The binder covers a mostly helical surface of a FIMAH domain-containing protein, where acidic side chains lie beside a stretch of alanine, valine and methionine, with arginines nearby.

The target sequence is: MQTVQTVKFSLWTSTDEISALIDRFKAERKLTPAAAVKLQVRSARVMVSEDKGRERDKKKIVKKLERFVEAVNDPKIVSDAQIKATLLRDANALIVENGGTPEN

The binder is a nanobody, and it starts as: QVQLQESGGGLVQAGGSLRLSCAASGSTSSINSYGWYRQAPGKQRELLASIRRGGRIYYADSVKDRFTISRDNAKNTVYLQINSLKPEDTAVYYCNSIVFEGATPVKIYWGQGTQVTVSS

Predicted structure:
Amino acid sequence: MQTVQTVKFSLWTSTDEISALIDRFKAERKLTPAAAVKLQVRSARVMVSEDKGRERDKKKIVKKLERFVEAVNDPKIVSDAQIKATLLRDANALIVENGGTPEN
Amino acid sequence: QVQLQESGGGLVQAGGSLRLSCAASGSTSSINSYGWYRQAPGKQRELLASIRRGGRIYYADSVKDRFTISRDNAKNTVYLQINSLKPEDTAVYYCNSIVFEGATPVKIYWGQGTQVTVSS
């Protein structure tokens, strides 16, 4: 059985990487400017909780990542299946890293 | 608004080092993170490293052992030390900043880029 997370201390993605991906997809015109803003606001809210750095903030981080996942799953925001899969993969990896259970 | 100016690029032999600088001006107190990126001809722009206002640092796996990001808040300047350079590191290197204040729209500002060329 393979898990989404290989090793807790070997996380190969970050919220910074997710933000960079959103900006790249906007530049490639695979996200509208409005969709990119909606996703970036949610990634920014994750960053705020991450920067507090406390164990009790992990539940807030997971909750904010789940709201990001909700936006990625909205076909009005992300209609391209490849982009959706890429963003979900990274967001779910971060959910697991912070002690949550990924959805879908 | 934020303006970013990169410097420190140039031509260097394989195995060499460079220190890139990114000087920020304008509404710098609103910057939540700086990032360093590169783009080689025919390739997509890639994130190399970032540093957040609170000090959290990220490195891409491809450069983690060779690159170091740092910040001088008094000068509003972010640095990227790039060591053990290889010809495949040849690219235009960009600095960006992510700006947000609470629920306002997120804005991303880019510098003009600085060329790094590594000869063998």
């Amino acid at each position: 059985m393979q898990t989404v997370q290989t090793v807790k201390f070997s996380l190969w993605t970050s919220t910074d990487e997710i933000s960079a991906l959103i900006d790249r997809f906007k530049a490639e015109r695979k996200l509208t400017p409005a969709a990119a803003v909606k996703l970036q606001v949610r990634s920014a809210r994750v960053m705020v909780s991450e920067d507090k750095g406390r164990e009790r903030d992990k539940k807030k981080i997971v909750k904010k990542l789940e709201r990001f996942v909700e936006a990625v799953n909205d076909p009005k925001i992300v209609s391209d299946a490849q982009i959706k899969a890429t963003l979900l993969r990274d967001a779910n990896a971060l959910i697991v890293e912070n002690g949550g259970t990924p959805e879908n | 608004q934020v303006q970013l100016q990169e410097s420190g690029g140039g031509l260097v032999q394989a195995g060499g080092s460079l220190r890139l600088s990114c000087a920020a001006s304008g509404s710098t107190s609103s910057i939540n993170s700086y990032g360093w990126y590169r783009q080689a001809p025919g390739k997509q722009r890639e994130l190399l490293a970032s540093i957040r206002r609170g000090g959290r640092i990220y490195y891409a796996d491809s450069v983690k052992d060779r690159f170091t990001i740092s910040r001088d808040n008094a000068k509003n300047t972010v640095y990227l030390q790039i060591n053990s350079l290889k010809p495949e590191d040849t690219a235009v290197y960009y600095c960006n900043s992510i700006v947000f204040e609470g629920a306002t729209p997120v804005k991303i500002y880019w510098g003009q880029g600085t060329q790094v060329t590594v000869s063998s």

Residues are numbered sequentially along each chain, not by an antibody scheme. Every structure and binding outcome here is a prediction from a computed model of the interface, and none is measured.

At the start, the binder's CDR2 loop faces target Asp16, Glu17, Glu50 and Asp51, while CDR3 lies over Asp23, Gln40, Val41 and Ala44. The framework reaches target residues including Trp12, Ala20, Arg24 and Glu28. Each variant adds binder mutations to the current lead, the best design so far.

## Positions 52 and 103

Is predicted binding better after Arg52→Ser/Ala103→Asp? No, it is far worse. In the starting design, binder Arg52 forms salt bridges with target Asp16, Glu50 and Asp51 and rests against Met47, while binder Ala103 only grazes target Arg45. Serine has neither arginine's reach nor its charge, a plausible cause of the loss, but the variant has no reliable pose in which to check this.

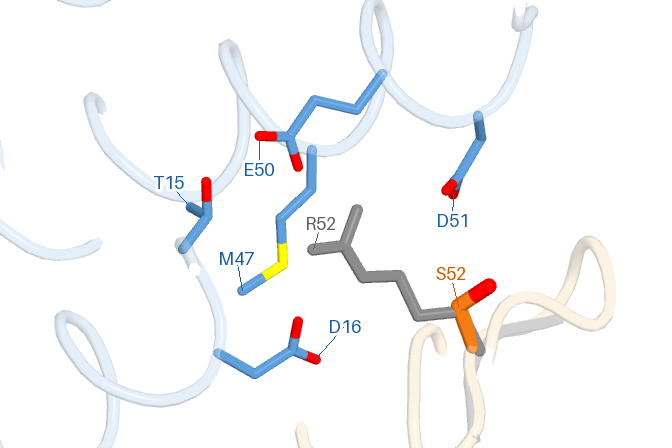
Arg52→Ser is laid onto the earlier design's pose near target Asp16, Met47, Glu50 and Asp51, with the old side chain gray, the new one orange and target residues blue. Each close-up shows one of several predicted models, with close polar atoms joined by dashes; the description keeps to bonds found in a majority of the models.

## Positions 50 and 100

In which direction does Ser50→Arg/Phe100→Trp push predicted binding? Steeply downward. In the current lead, binder Ser50 hydrogen-bonds to target Asp16, and binder Phe100 sits against target Ala44. Both replacements are larger, so crowding may outweigh any attraction between arginine and aspartate. The variant cannot be placed with confidence, and either mutation could be responsible.

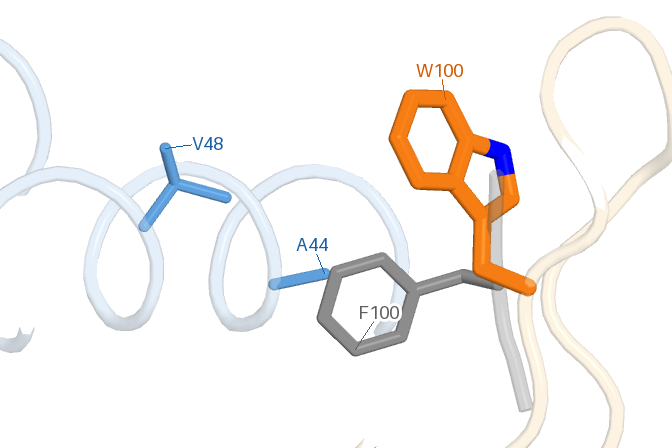
Phe100→Trp is laid onto the earlier design's pose beside target Ala44 and Val48.

## Positions 52 and 108

Does Arg52→Tyr/Ile108→Ser impair binding to the target? Yes, predicted binding is badly impaired, and no dependable pose emerges. Tyrosine is large but neutral, so it cannot replace the salt bridges of binder Arg52. Serine also removes much of the side chain that binder Ile108 lays against target Asp23.

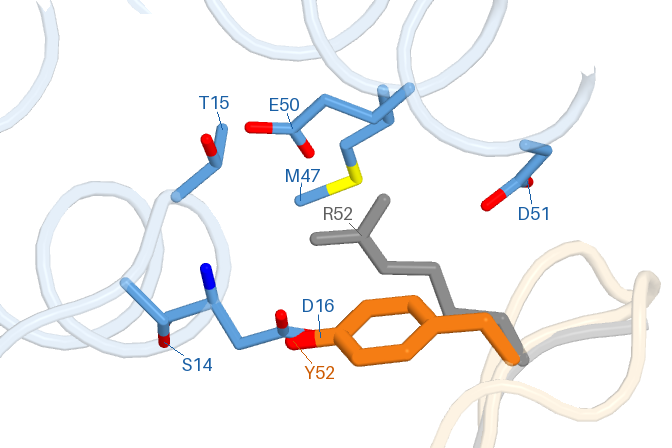
Arg52→Tyr is overlaid on the earlier design's pose among target Asp16, Met47, Glu50 and Asp51.

## Positions 32 and 56

Is the Asn32→Val/Arg56→Lys variant worth pursuing? Yes, it is predicted to bind better. Binder Asn32 has no steady contact, whereas valine brushes target Val48 and Asp51. Binder Lys56 keeps a positive charge near target Glu50 and Asp51 but gives up arginine's hydrogen bond to the Glu50 backbone.

Elsewhere, binder Ile98 gains contact with target Met47, binder Phe100 reaches target Arg45, and binder Ile108 moves from target Asp23 to Gln40. The benefit may come from this resettling of CDR3. Both mutations are carried forward.

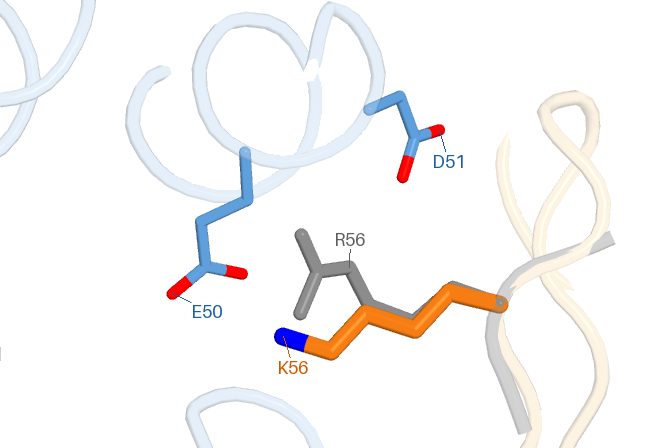
Arg56→Lys is shown beside target Glu50 and Asp51.

## Positions 100 and 108

Would swapping the current lead for Phe100→Ile/Ile108→Thr improve the design? No, it is a large predicted setback. Binder Phe100 spreads across target Val41, Ala44, Arg45 and Val48, while isoleucine reaches only Ala44. Binder Thr108 loses the contact with target Gln40. Although binder Val106 picks up target Ala44, that apparently does not make up for the lost packing.

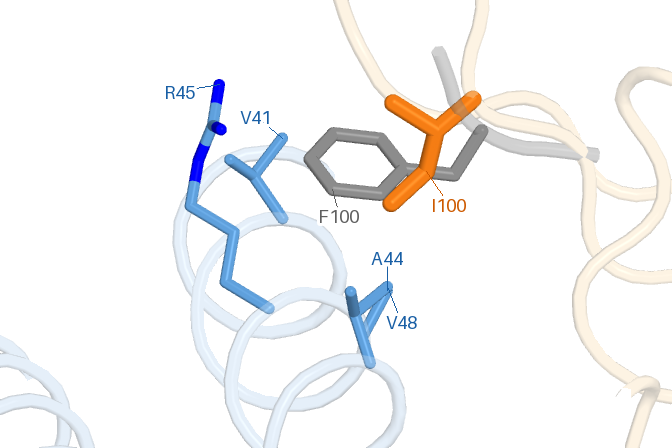
Phe100→Ile is shown against target Val41, Ala44, Arg45 and Val48.

## Positions 54 and 106

Is binding expected to be better after Gly54→Arg/Val106→Tyr? No, it is worse. Binder Arg54 keeps glycine's backbone hydrogen bond to target Asp51 and adds packing there, while binder Tyr106 covers target Gln40 and Val41 as valine does.

Binder Val32 gains packing against target Val48, but binder Phe100 loses it. Binder Arg52 also loses its salt bridge to target Asp51, and binder Ile108 leaves target Gln40. The added bulk seems to disturb its neighbours.

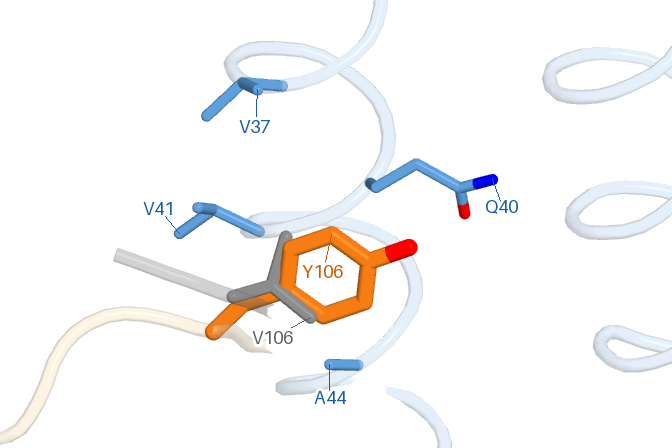
Val106→Tyr is shown with target Val37, Gln40, Val41 and Ala44.

## Positions 54 and 104

Which way does Gly54→Ser/Thr104→Asp move computed binding? Upward. Where glycine offers only a backbone hydrogen bond, binder Ser54 both hydrogen-bonds to target Asp51 and nestles against it. Binder Asp104 meets target Val41, where threonine has no lasting contact. Either addition could explain the gain, and both join the current lead.

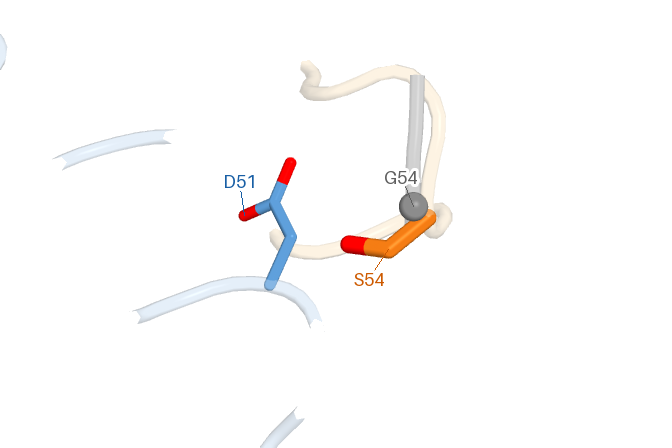
Gly54→Ser is shown next to target Asp51.

## Positions 50 and 105

Does Ser50→Ala/Pro105→Thr impair binding? No, it improves predicted binding. Binder Ala50 trades serine's hydrogen bond to target Asp16 for simple packing, and binder Thr105 skims target Val37 and Val41, which proline does not steadily reach.

Nearby, binder Ala103 gains a backbone hydrogen bond to target Arg45, and binder Asp104 leaves target Val41. Removing the rigid proline may let CDR3 settle differently, though its effect is not isolated. Both mutations are kept.

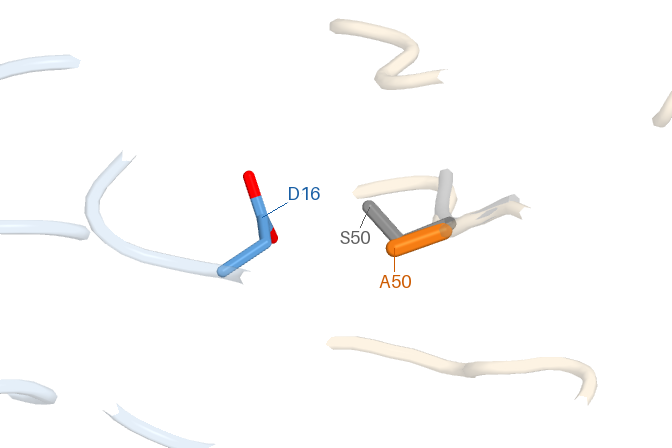
Ser50→Ala is shown next to target Asp16.

## Positions 50 and 56

Is Ala50→Ser/Lys56→Arg worth pursuing? Not for predicted binding, which is about unchanged. These reversions restore hydrogen bonds from binder Ser50 to target Asp16 and from binder Arg56 to the backbone of target Glu50. Such bonds may only repay the cost of taking polar groups out of water. The current lead stays.

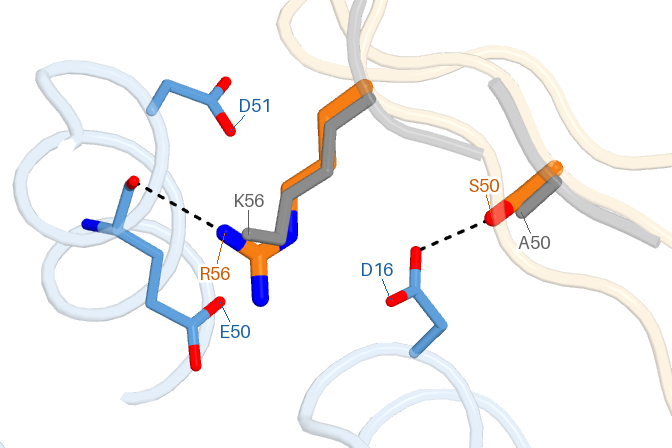
Ala50→Ser and Lys56→Arg are shown with target Asp16, Glu50 and Asp51.

## Positions 33 and 103

Would Ser33→Ile/Ala103→Glu improve on the current lead? No, the prediction is a severe setback. Binder Ser33 lightly touches target Asp16 and Met47, whereas isoleucine presses against Met47. Binder Glu103 retains the backbone hydrogen bond to target Arg45.

Meanwhile, binder Val32, Leu47 and Ala50 lose their packing against target Met47, Glu17 and Asp16, respectively. This suggests that the branched isoleucine makes its own contact by pushing others apart.

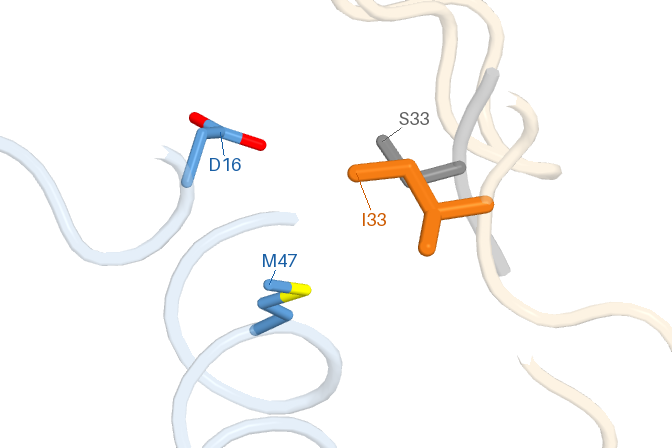
Ser33→Ile is shown with target Asp16 and Met47.

## Positions 50 and 98

Is modelled binding better after Ala50→Ser/Ile98→Lys? No, it is worse. Binder Ser50 regains its hydrogen bond to target Asp16. Binder Lys98 abandons isoleucine's contact with target Met47 to lie against Ser19 and form a salt bridge with Asp23. Since Ser50 is tolerated in an earlier pair, the likelier cost is replacing a hydrophobic side chain with a charged one.

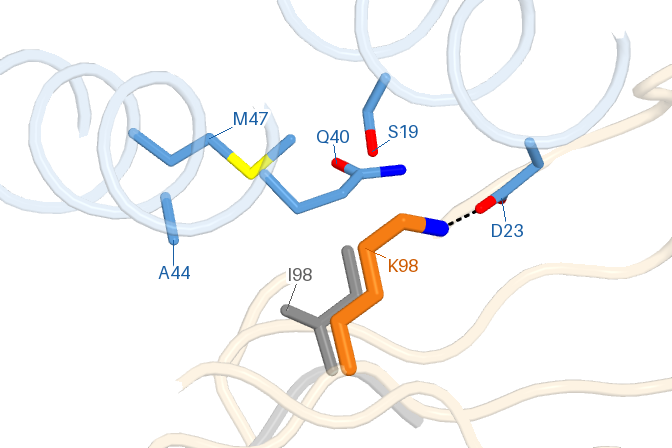
Ile98→Lys is shown among target Ser19, Asp23, Gln40, Ala44 and Met47.

## Positions 52 and 104

In which direction does Arg52→Trp/Asp104→Arg push predicted binding? Far downward, leaving no trustworthy pose. In the current lead, binder Arg52 pairs with the target's acidic cluster, and binder Asp104 forms a salt bridge with target Arg45. Tryptophan removes the first attraction, and arginine could turn the second into repulsion, so both may contribute.

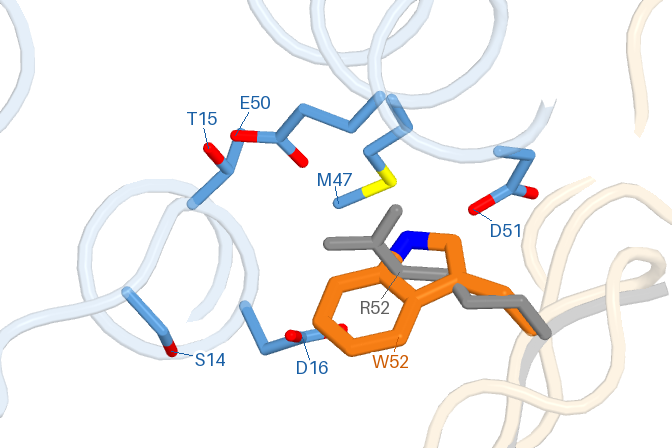
Arg52→Trp is laid onto the earlier design's pose near target Asp16, Met47, Glu50 and Asp51.

## Positions 57 and 103

Does Ile57→Thr/Ala103→Glu impair binding? No, predicted binding is left essentially intact. Binder position 57 has no steady target contact with either side chain. Binder position 103 holds target Arg45 through its backbone, which glutamate can do as well as alanine. This tolerance points to Ile33 as the likelier problem in the earlier pair with Glu103. Neither mutation is kept.

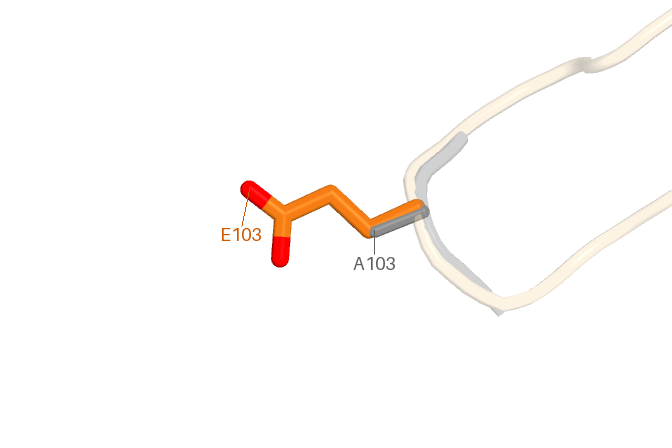
Ala103→Glu is shown with no target residue close enough to be drawn.

## Positions 54 and 58

Is the Ser54→Asn/Tyr58→Ser variant worth pursuing? No, it is predicted to bind far worse. Binder Tyr58 lies across target Ser14, Asp16 and Glu17 and hydrogen-bonds to Glu17, while serine scarcely reaches Ser14 and Asp16. Binder Asn54 stays against target Asp51, now bonding to its backbone.

Binder Ser33 gains a hydrogen bond to target Asp16, and binder Phe100 loses target Val48. The missing tyrosine ring looks like the main cost, though asparagine may share the blame.

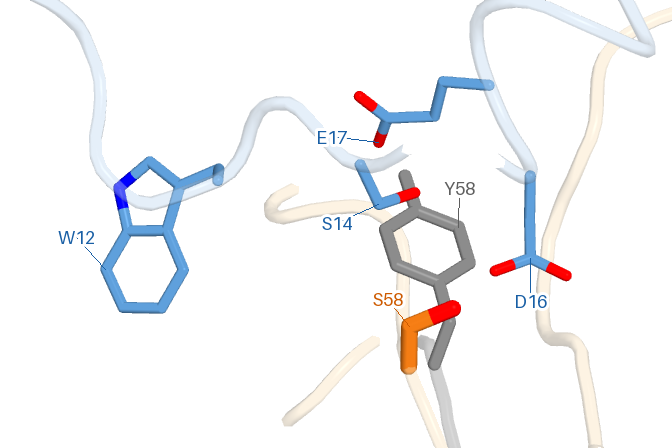
Tyr58→Ser is shown with target Trp12, Ser14, Asp16 and Glu17.

## Positions 98 and 103

Would trading the current lead for Ile98→Lys/Ala103→Glu be an improvement? No, it is a predicted setback. Binder Glu103 preserves the backbone bond to target Arg45. Binder Lys98 this time keeps contact with target Met47 and hydrogen-bonds to Ser19. Losing Met47 therefore cannot explain both lysine variants, and the cost of partly burying a charge is a more consistent guess.

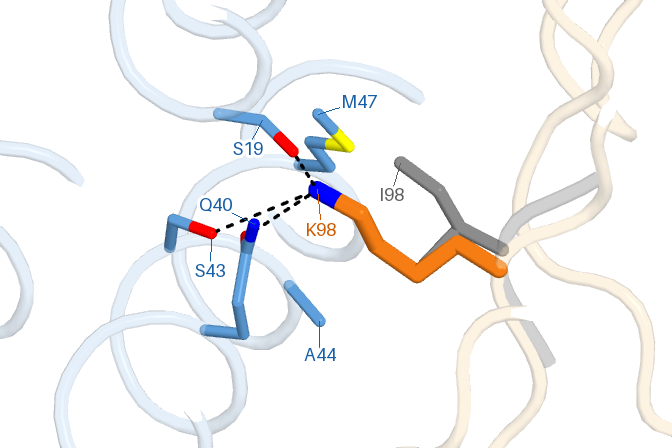
Ile98→Lys is shown among target Ser19, Gln40, Ser43, Ala44 and Met47.

## Positions 50 and 105 revisited

Is predicted binding better after Ala50→Thr/Thr105→Ser? No, it is about the same. Binder Thr50 keeps the packing against target Asp16 and adds a hydrogen bond, while binder Ser105 brushes target Val37 and Val41 just as threonine does. These small side chains appear largely interchangeable, and the current lead is retained.

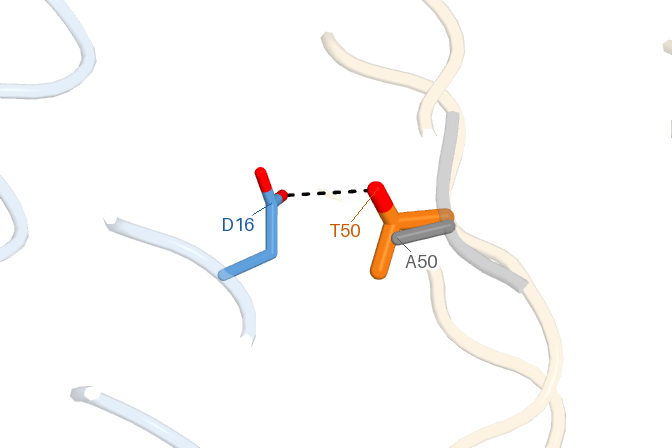
Ala50→Thr is shown beside target Asp16.

## Positions 52 and 56

Where does Arg52→Leu/Lys56→Ile take computed binding? Sharply downward, with no convincing pose. Both mutations remove positive charge facing target Glu50 and Asp51. Leucine might suit target Met47, but it cannot supply the salt bridges of binder Arg52 or its hydrogen bond to the Met47 backbone. Binder Lys56 makes only glancing contacts, so the arginine is probably the greater loss.

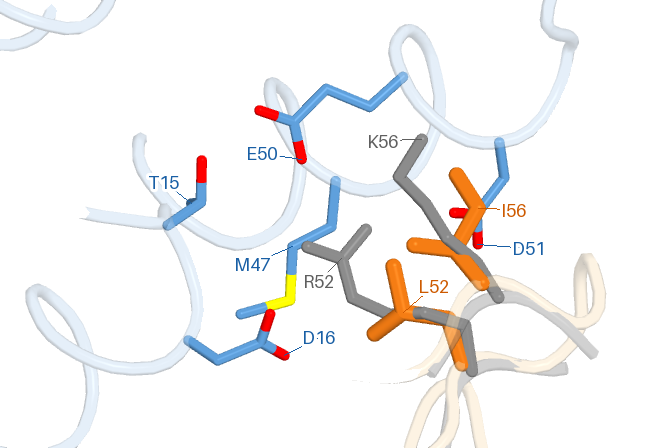
Arg52→Leu and Lys56→Ile are overlaid on the earlier design's pose near target Asp16, Met47, Glu50 and Asp51.

## Positions 103 and 108

Does Ala103→Glu/Ile108→Thr impair binding? No, the prediction stays about level, and the current lead stands. Binder Glu103 again keeps the backbone bond to target Arg45. Binder Thr108 exchanges isoleucine's packing against target Gln40 for faint contact with Asp23 and Gln40. That apparently costs little, which makes Phe100→Ile the stronger suspect in the earlier pair with Thr108.

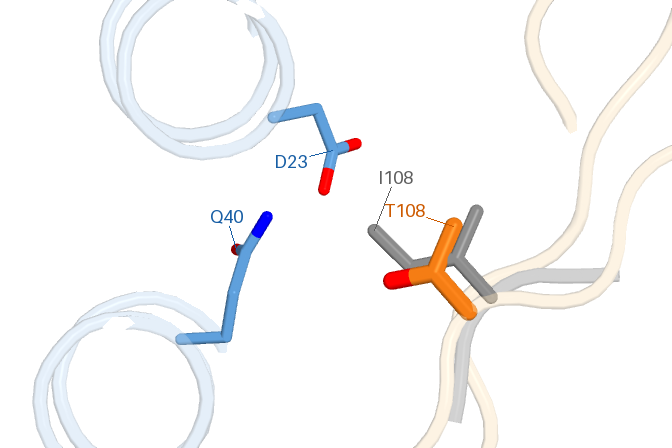
Ile108→Thr is shown with target Asp23 and Gln40.

## The resulting design

Which design comes out best? It is the one carrying Asn32→Val/Ser50→Ala/Gly54→Ser/Arg56→Lys/Thr104→Asp/Pro105→Thr. It is predicted to bind far better than the start, and its interface is modelled with confidence.

Its sequence is: QVQLQESGGGLVQAGGSLRLSCAASGSTSSIVSYGWYRQAPGKQRELLAAIRRSGKIYYADSVKDRFTISRDNAKNTVYLQINSLKPEDTAVYYCNSIVFEGADTVKIYWGQGTQVTVSS

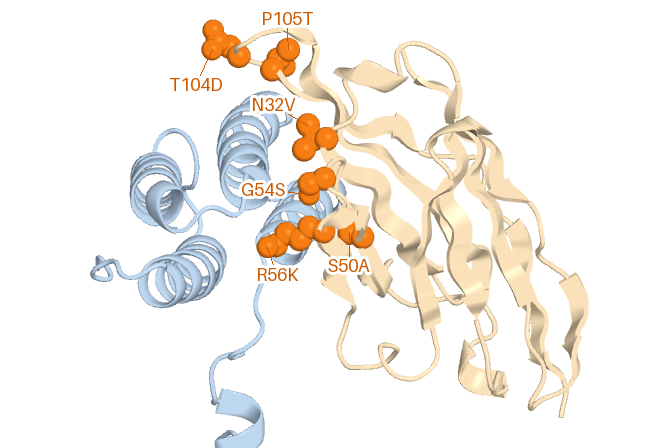
The whole final complex is shown with the target pale blue, the binder pale orange and the side chains that differ from the start as orange spheres.

## What does this target want from a binder?

The predictions favor arginine at binder position 52, reaching target Asp16, Glu50 and Asp51. Every variant replacing it fares far worse, although each carries a second mutation. Around it, they favor tyrosine at 58 over target Ser14, Asp16 and Glu17, and small side chains at binder positions 33, 50 and 54: serine at 33 and 54, and alanine, serine or threonine at 50.

Along the target's more hydrophobic stretch, they favor binder Val32 and Ile98 against target Met47, binder Phe100 across target Ala44, Arg45 and Val48, and binder Val106 against target Gln40 and Val41. Target Arg45 is also met by the binder's backbone at 103 and its aspartate at 104. Binder framework residues Tyr37, Gln44, Leu47 and Asp61 complete the interface but are untested.

Binder positions 56, 57, 103, 105 and 108 appear to allow some variation. The predictions argue against extra bulk at 33, 50, 54 or 106, lysine at 98, and loss of the rings at 58 or 100, all inferred from paired mutations. They give little reward for an added hydrogen bond or salt bridge in itself, and favor changes that leave the surrounding charge pairs and packing in place.